# A helical minibinder against a bacterial MauE domain protein

A lone tryptophan stood among the leucines, methionines and basic residues of a largely helical site on the target, a bacterial methylamine utilisation protein MauE domain-containing protein. All structures and outcomes described here were computed rather than measured.

Target sequence: MQRESVTPRPSQKHALRLAALLLGAGTMHFAAPKFFDSTVPTQLPGDARTYTYVSGVAELAIGTALAVPRTRRLGGGLAALLFVAVFPANINMAADWLKSPKTTTVQKTGALLRLPLQIPLVTEALKARRHA

Starting binder, 84 residues: NIITAIHAIFAGEFKRQQGVVAASGKVAAEKRKAAEDAKKNNDPPDEIEKAEKEFAEAEDDHQNDIFYLVLLAQFLLQLEVLSP

The predicted pose of the binder on its target:
Amino acid sequence: MQRESVTPRPSQKHALRLAALLLGAGTMHFAAPKFFDSTVPTQLPGDARTYTYVSGVAELAIGTALAVPRTRRLGGGLAALLFVAVFPANINMAADWLKSPKTTTVQKTGALLRLPLQIPLVTEALKARRHA
Amino acid sequence: NIITAIHAIFAGEFKRQQGVVAASGKVAAEKRKAAEDAKKNNDPPDEIEKAEKEFAEAEDDHQNDIFYLVLLAQFLLQLEVLSP
């Protein structure tokens, strides 16, 4: 086993940063549910609030799984799936913002930047799973 | 590097948006009070309806401002995950 003397240990900070992201996002679902209600497609059966709370619980659960060493591998896999699953919704939101005359140039730029940066979030979640 | 530069730009945008949220919150509170006063004073029905519409619009703007602030916070956290 050949390691340099300044070898950083396999970083768990990727997992912990992702945990903070998901715990923050999940908490926001309960702190500001009206915003998330408005993002739920009207085609889905039931109340939008139910989807908001269920997705919030899911994000809190995945974030907790990433924060706990025993479940970190599972949490990394679930986070990767989550980031892939939300990508179509993020595309739709970016398209809406680009079309809107009310959004500023900075807002449009941020929406466009978020799309390609989702790909590295998936790879970071997979790293968290592999390094767990 | 590019992630650090993007973070700095949008951290500045987040700070500006905090001020925008505070300002639109004040406007919504003023419009809410105006609508409540119009009903309390038994103003003409068209004036009450106008005041209620103005409050609804101000509250919608305030909620949209909060929405953008939440998105900026999430984007900054995403950038921190990707930071070296």

The binder's second helix ran from target W97 and F35 to target R17 and L121, while its first helix met target V106, G110 and L113. Each trial made one swap in the best design so far, called the incumbent.

## Trial 1: F67Y

Binder F67, in the second helix, rested against target F35 and W97. The swap to tyrosine was predicted to leave binding about as it was, and the incumbent stayed. Y67 kept target F35 but lost W97, suggesting that this tryptophan contact contributed little.

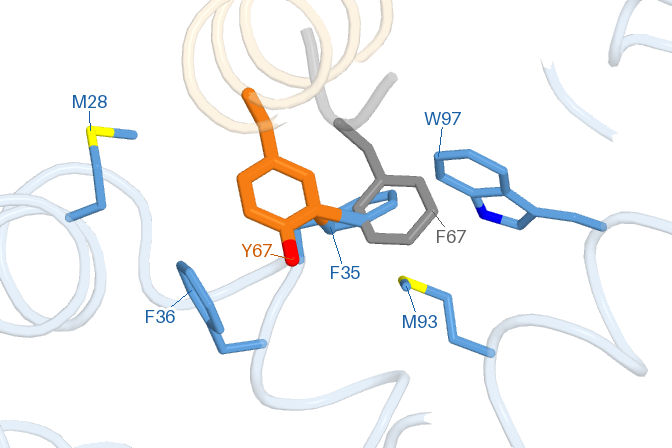
F67Y near target F35 and W97, with the old side chain gray, the new one orange and target residues blue. Here and below, any dashes link polar atoms that lie close in one sampled model; the description keeps to bonds found in a majority of the models.

## Trial 2: S83M

Binder S83, in the terminal loop, made a backbone hydrogen bond to target R17. The methionine substitution was roughly neutral for predicted affinity and was not kept. M83 lost that bond and only grazed target H14, so the bond appeared dispensable.

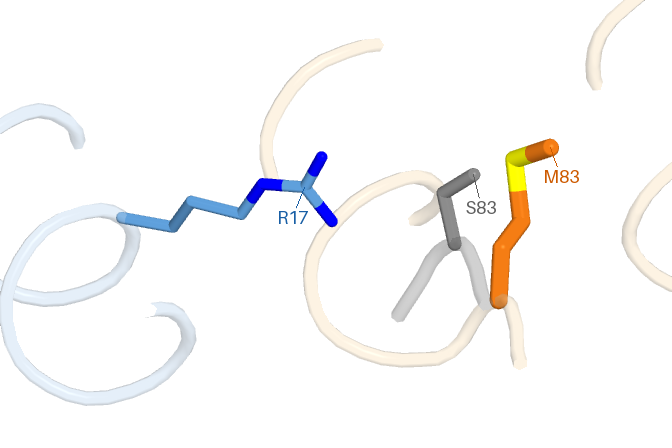
S83M beside target R17.

## Trial 3: G12A

Binder G12, in the first helix, had no steady target contact. Alanine left modelled complex formation essentially unaffected and was set aside. It too made no steady contact, and a new salt bridge between binder D60 and target K34 brought no evident benefit.

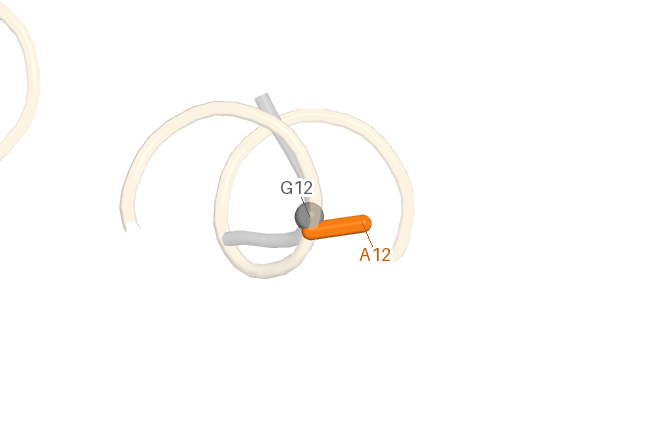
G12A, with no target residue close enough to draw.

## Trial 4: F67N

Asparagine replaced the binder's F67 ring, which lay against target F35 and W97. Predicted affinity improved greatly, and this variant became the incumbent.

N67 retained target F35. Binder Q63, V70 and L71 gained contacts with target K34, F35 and A111, respectively, while binder F10 lost target V106. A smaller, polar side chain may have allowed the surrounding helix to settle more closely.

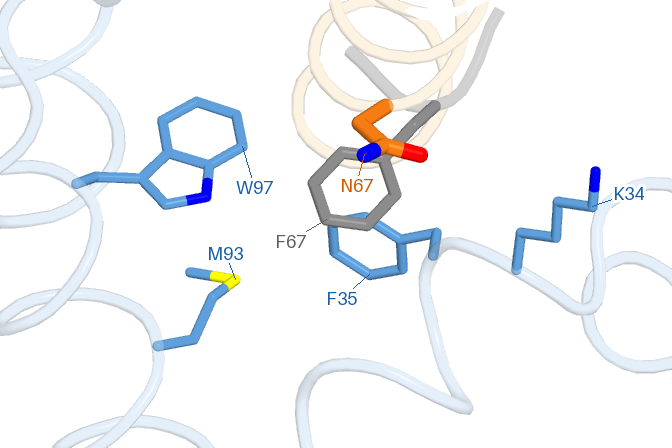
F67N among target K34, F35, M93 and W97.

## Trial 5: N67I

Binder N67, touching target F35, was exchanged for isoleucine. The swap was predicted to weaken binding sharply, so asparagine stayed. I67 reached target A32 as well as F35, but binder V70 lost target F35, and binder L71 lost target A111 and R114. The branched hydrocarbon probably displaced its neighbors.

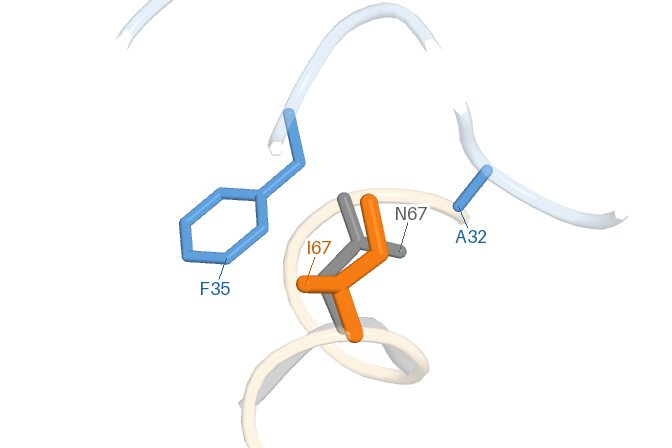
N67I near target A32 and F35, with the old binder laid onto the new pose.

## Trial 6: S83Q

Glutamine replaced binder S83, which had a backbone hydrogen bond to target R17. The substitution was about neutral for computed affinity and was not retained. Q83 made the same bond, consistent with an interaction that needed no serine side chain.

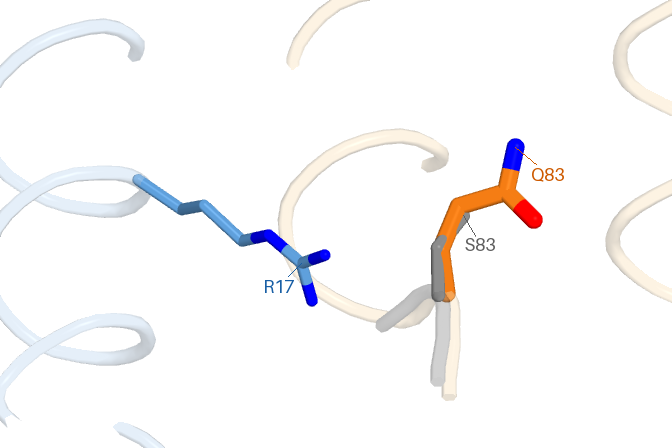
S83Q beside target R17.

## Trial 7: V70W

Binder V70, in the second helix, nestled against target F35 and F36. Tryptophan was expected to disfavor complex formation strongly, and valine remained.

W70 lay on target M28 instead. Binder Q63, N67 and L71 lost target K34, F35 and M93, respectively, and gains elsewhere, including along the first helix, did not compensate. The indole was probably too large for the valine's space.

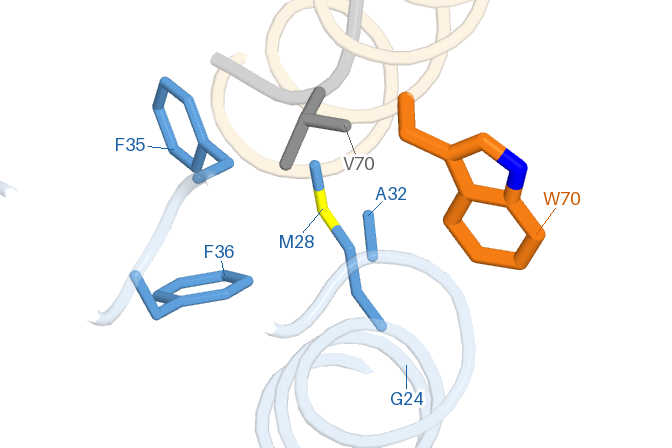
V70W with target M28, F35 and F36.

## Trial 8: V81N

Binder V81, late in the second helix, touched target R17, L18, L21, L121 and E124, with a backbone hydrogen bond to H14. With asparagine, predicted affinity fell far below the incumbent's, and the swap was dropped.

N81 kept most of these neighbors but lost target E124, and its backbone bond moved to target R17. Binder L77 slipped from target L21 to G24. Burying an amide among leucines probably cost hydration without adequate return.

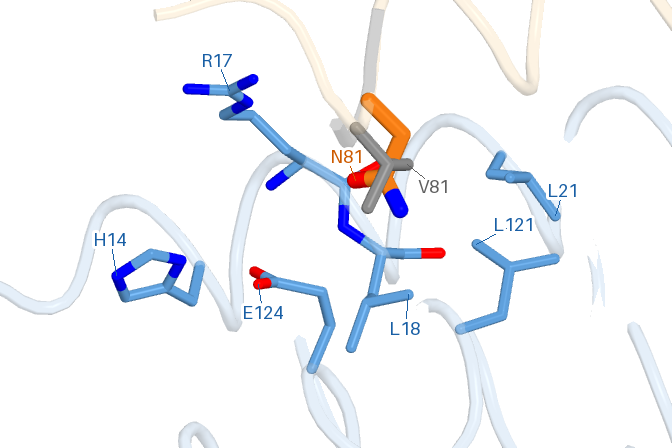
V81N among target H14, R17, L18, L21, L121 and E124.

## Trial 9: L82E

Binder L82 ended the second helix against target L117 and P120. Glutamate left predicted binding much as it was, and the incumbent stood. E82 held the same contacts, perhaps using its methylene groups while its charge remained in water.

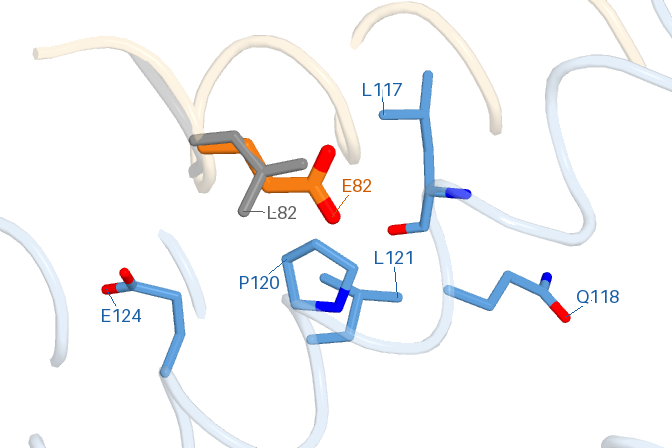
L82E near target L117 and P120.

## Trial 10: N67V

Valine took the place of binder N67 beside target F35. The substitution greatly reduced modelled affinity and was discarded. V67 still touched target F35, but binder Q63, V70 and L71 lost target K34, F36 and A111, respectively. As with isoleucine, a nonpolar, beta-branched residue seemed to unsettle nearby packing; small size alone was insufficient.

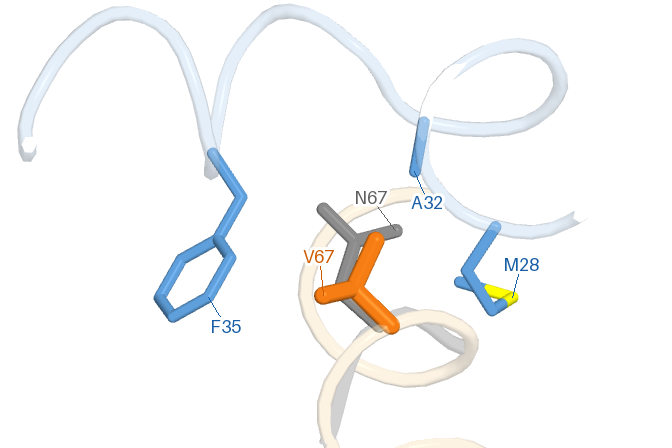
N67V near target M28, A32 and F35, with the old binder laid onto the new pose.

## Trial 11: L77I

Binder L77, in the second helix, leaned on target L21. Its isomer isoleucine was predicted to disfavor complex formation severely, so leucine stayed.

I77 still met target L21, and binder L79 gained target L117. However, binder E80 and V81 lost their backbone bonds to target R17 and H14, and binder A73 left target M28. Branching closer to the backbone may have shifted the helix.

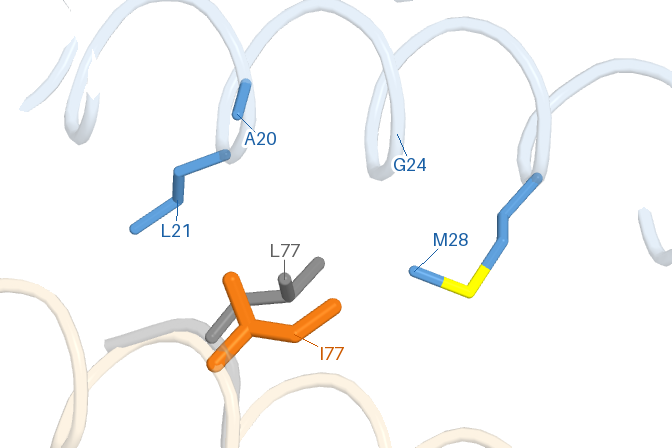
L77I with target A20, L21, G24 and M28.

## Trial 12: Q78E

Binder Q78, in the second helix, lay against target L121. With glutamate, predicted affinity improved, giving a new incumbent that carried N67 and E78.

E78 formed a salt bridge with target R114 and a hydrogen bond to Q118, while touching target L21 and L121. Binder L82 gained some packing, and binder L71 and Q74 lost some. Because glutamate and glutamine are nearly alike in shape, charge pairing was the likely benefit.

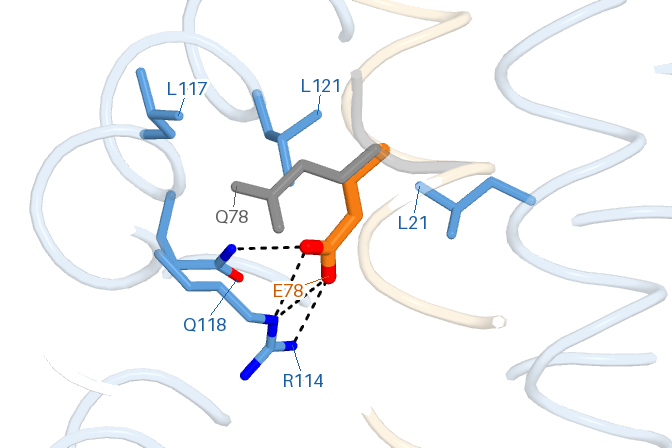
Q78E among target L21, R114, Q118 and L121.

## Trial 13: F75Q

Binder F75, in the second helix, covered target R114 and L117. Glutamine weakened predicted binding and was not adopted. Q75 kept target R114 but lost L117, and binder F10 lost target G110 and L113. The ring may both have supplied nonpolar surface and helped position the first helix.

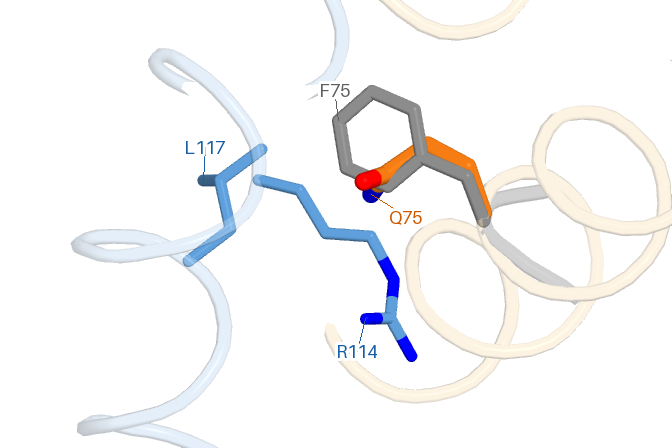
F75Q beside target R114 and L117.

## Trial 14: Q74L

Binder Q74, in the second helix, only brushed target L21, A25, M28, F35's neighbor F36, and R114. The leucine substitution was effectively neutral for predicted affinity, and glutamine stayed. L74 fitted against target A25, M28, F35 and F36, but binder E78 lost its hydrogen bond to target Q118. Gain and loss may have cancelled.

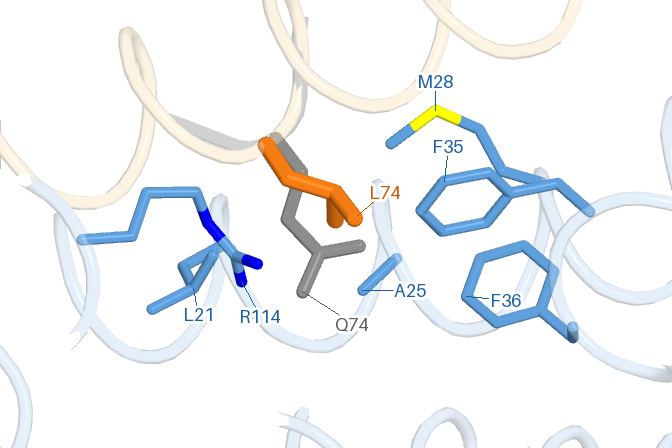
Q74L among target A25, M28, F35 and F36.

## Trial 15: E80W

Binder E80, late in the second helix, made a backbone hydrogen bond to target R17. Tryptophan left computed complex formation largely unaffected and was not carried forward. W80 preserved the bond and added packing against target R17 and A20. This was possibly offset by binder E78 losing target Q118 and binder V81 losing target E124.

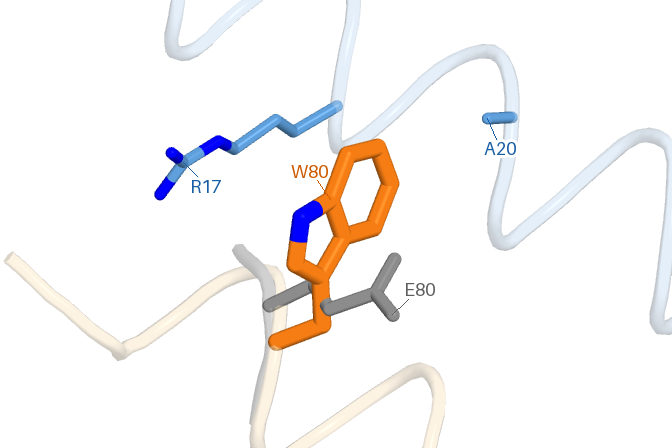
E80W beside target R17 and A20.

## Trial 16: D60E

Binder D60, in the second helix, formed a salt bridge with target K102. With glutamate, predicted affinity showed no real departure from the incumbent, which remained. E60 had no steady target contact, suggesting that this peripheral bridge was worth little.

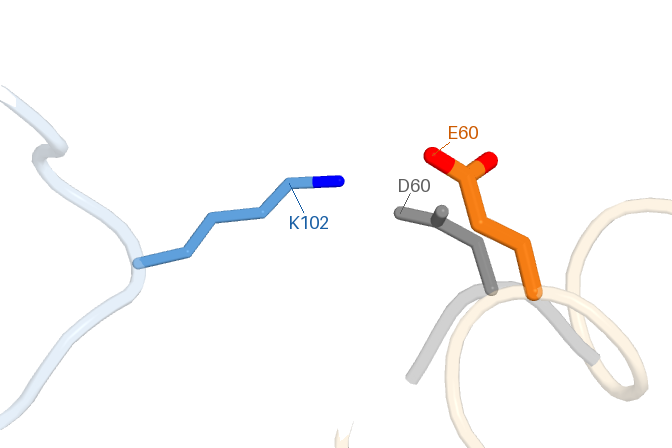
D60E near target K102.

## Trial 17: L71F

Binder L71, in the second helix, sat among target F35, M93, W97 and R114. Phenylalanine was predicted to strengthen binding, and it joined N67 and E78 in the incumbent.

F71 kept those contacts and extended to target G110 and A111. Binder F10, V70 and E78 also gained packing against target V106, M28 and R114, respectively. The larger, flat ring probably filled this partly aromatic pocket more completely.

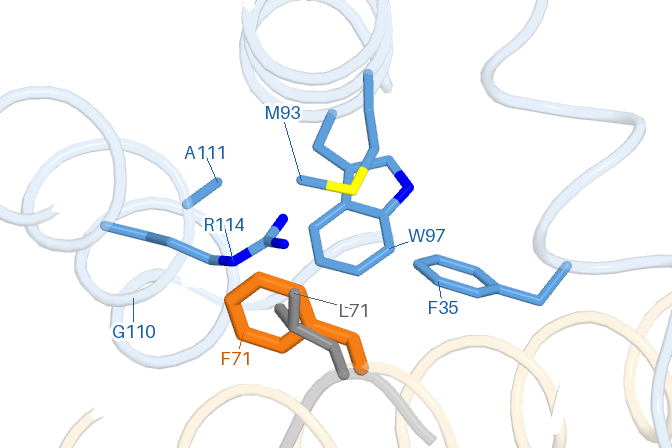
L71F among target F35, M93, W97, G110, A111 and R114.

## Trial 18: A73Y

Binder A73, in the second helix, touched target M28. The tyrosine substitution made little difference to modelled affinity, and alanine stayed. Y73 kept target M28 and added G24, suggesting a rim position with room for bulk but little reward for it.

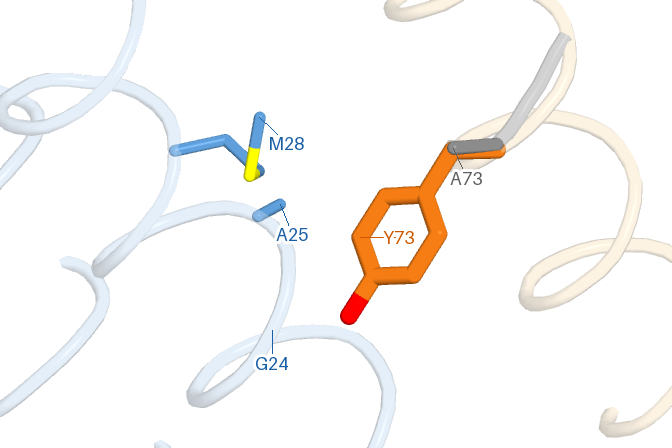
A73Y with target G24, A25 and M28.

## Trial 19: I6L

Binder I6, in the first helix, made only glancing contact with target L113. Leucine was expected to leave complex formation about the same and was not kept. L6 skimmed target L113 and L117, while binder F10 lost target V106. Neither isomer seemed engaged enough to matter.

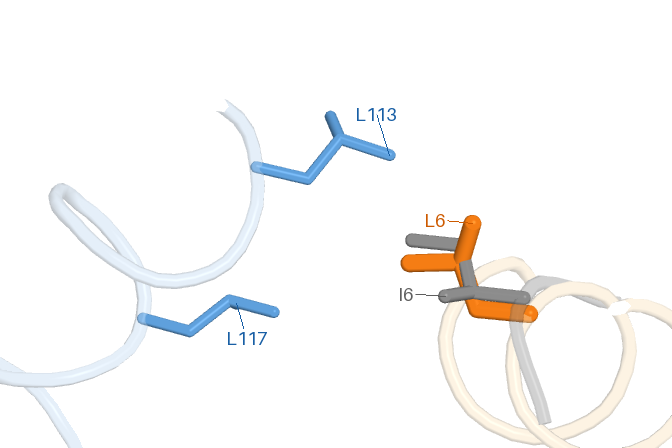
I6L near target L113 and L117.

## The resulting design

The best design carried F67N, Q78E and L71F. Its predicted binding was far better than that of the start, and its interface was modelled with confidence. In this complex, binder N67 also hydrogen-bonded to the backbone of target F35, a possible reason why asparagine outperformed both the aromatic and the branched residues.

Final binder: NIITAIHAIFAGEFKRQQGVVAASGKVAAEKRKAAEDAKKNNDPPDEIEKAEKEFAEAEDDHQNDINYLVFLAQFLLELEVLSP

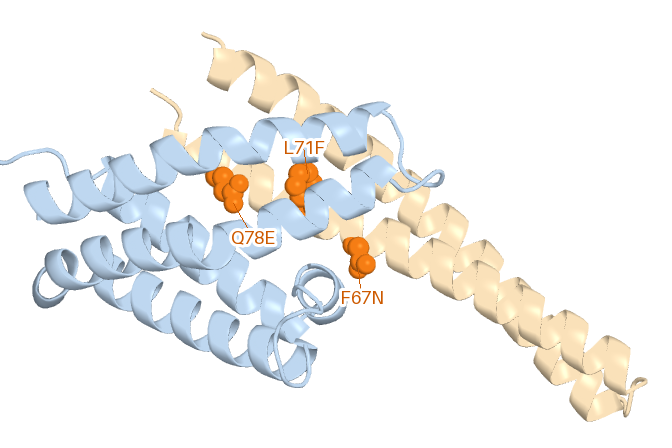
The whole final complex, with the target pale blue, the binder pale orange and the side chains that differ from the start as orange spheres.

## What this target wants from a binder

The predictions favored a helix with closely fitted nonpolar side chains and selectively placed polar ones. At binder position 67, they preferred asparagine beside the backbone of target F35. At binder 78, they preferred a carboxylate facing target R114 and Q118.

The favored nonpolar face had phenylalanine at binder 71, in the pocket around target W97, and at binder 75, over target R114 and L117. Compact valine suited binder 70, against target F35 and F36, and binder 81, among target L18, L21 and L121. Leucine suited binder 77, on target L21.

Binder positions 6, 12, 60, 73, 74, 80, 82 and 83 tolerated the swaps tried, and added contacts alone did not ensure a gain. The predictions argued against aromatic or beta-branched nonpolar residues at binder 67, tryptophan's bulk at 70, isoleucine at 77, and polar amides at 75 and 81.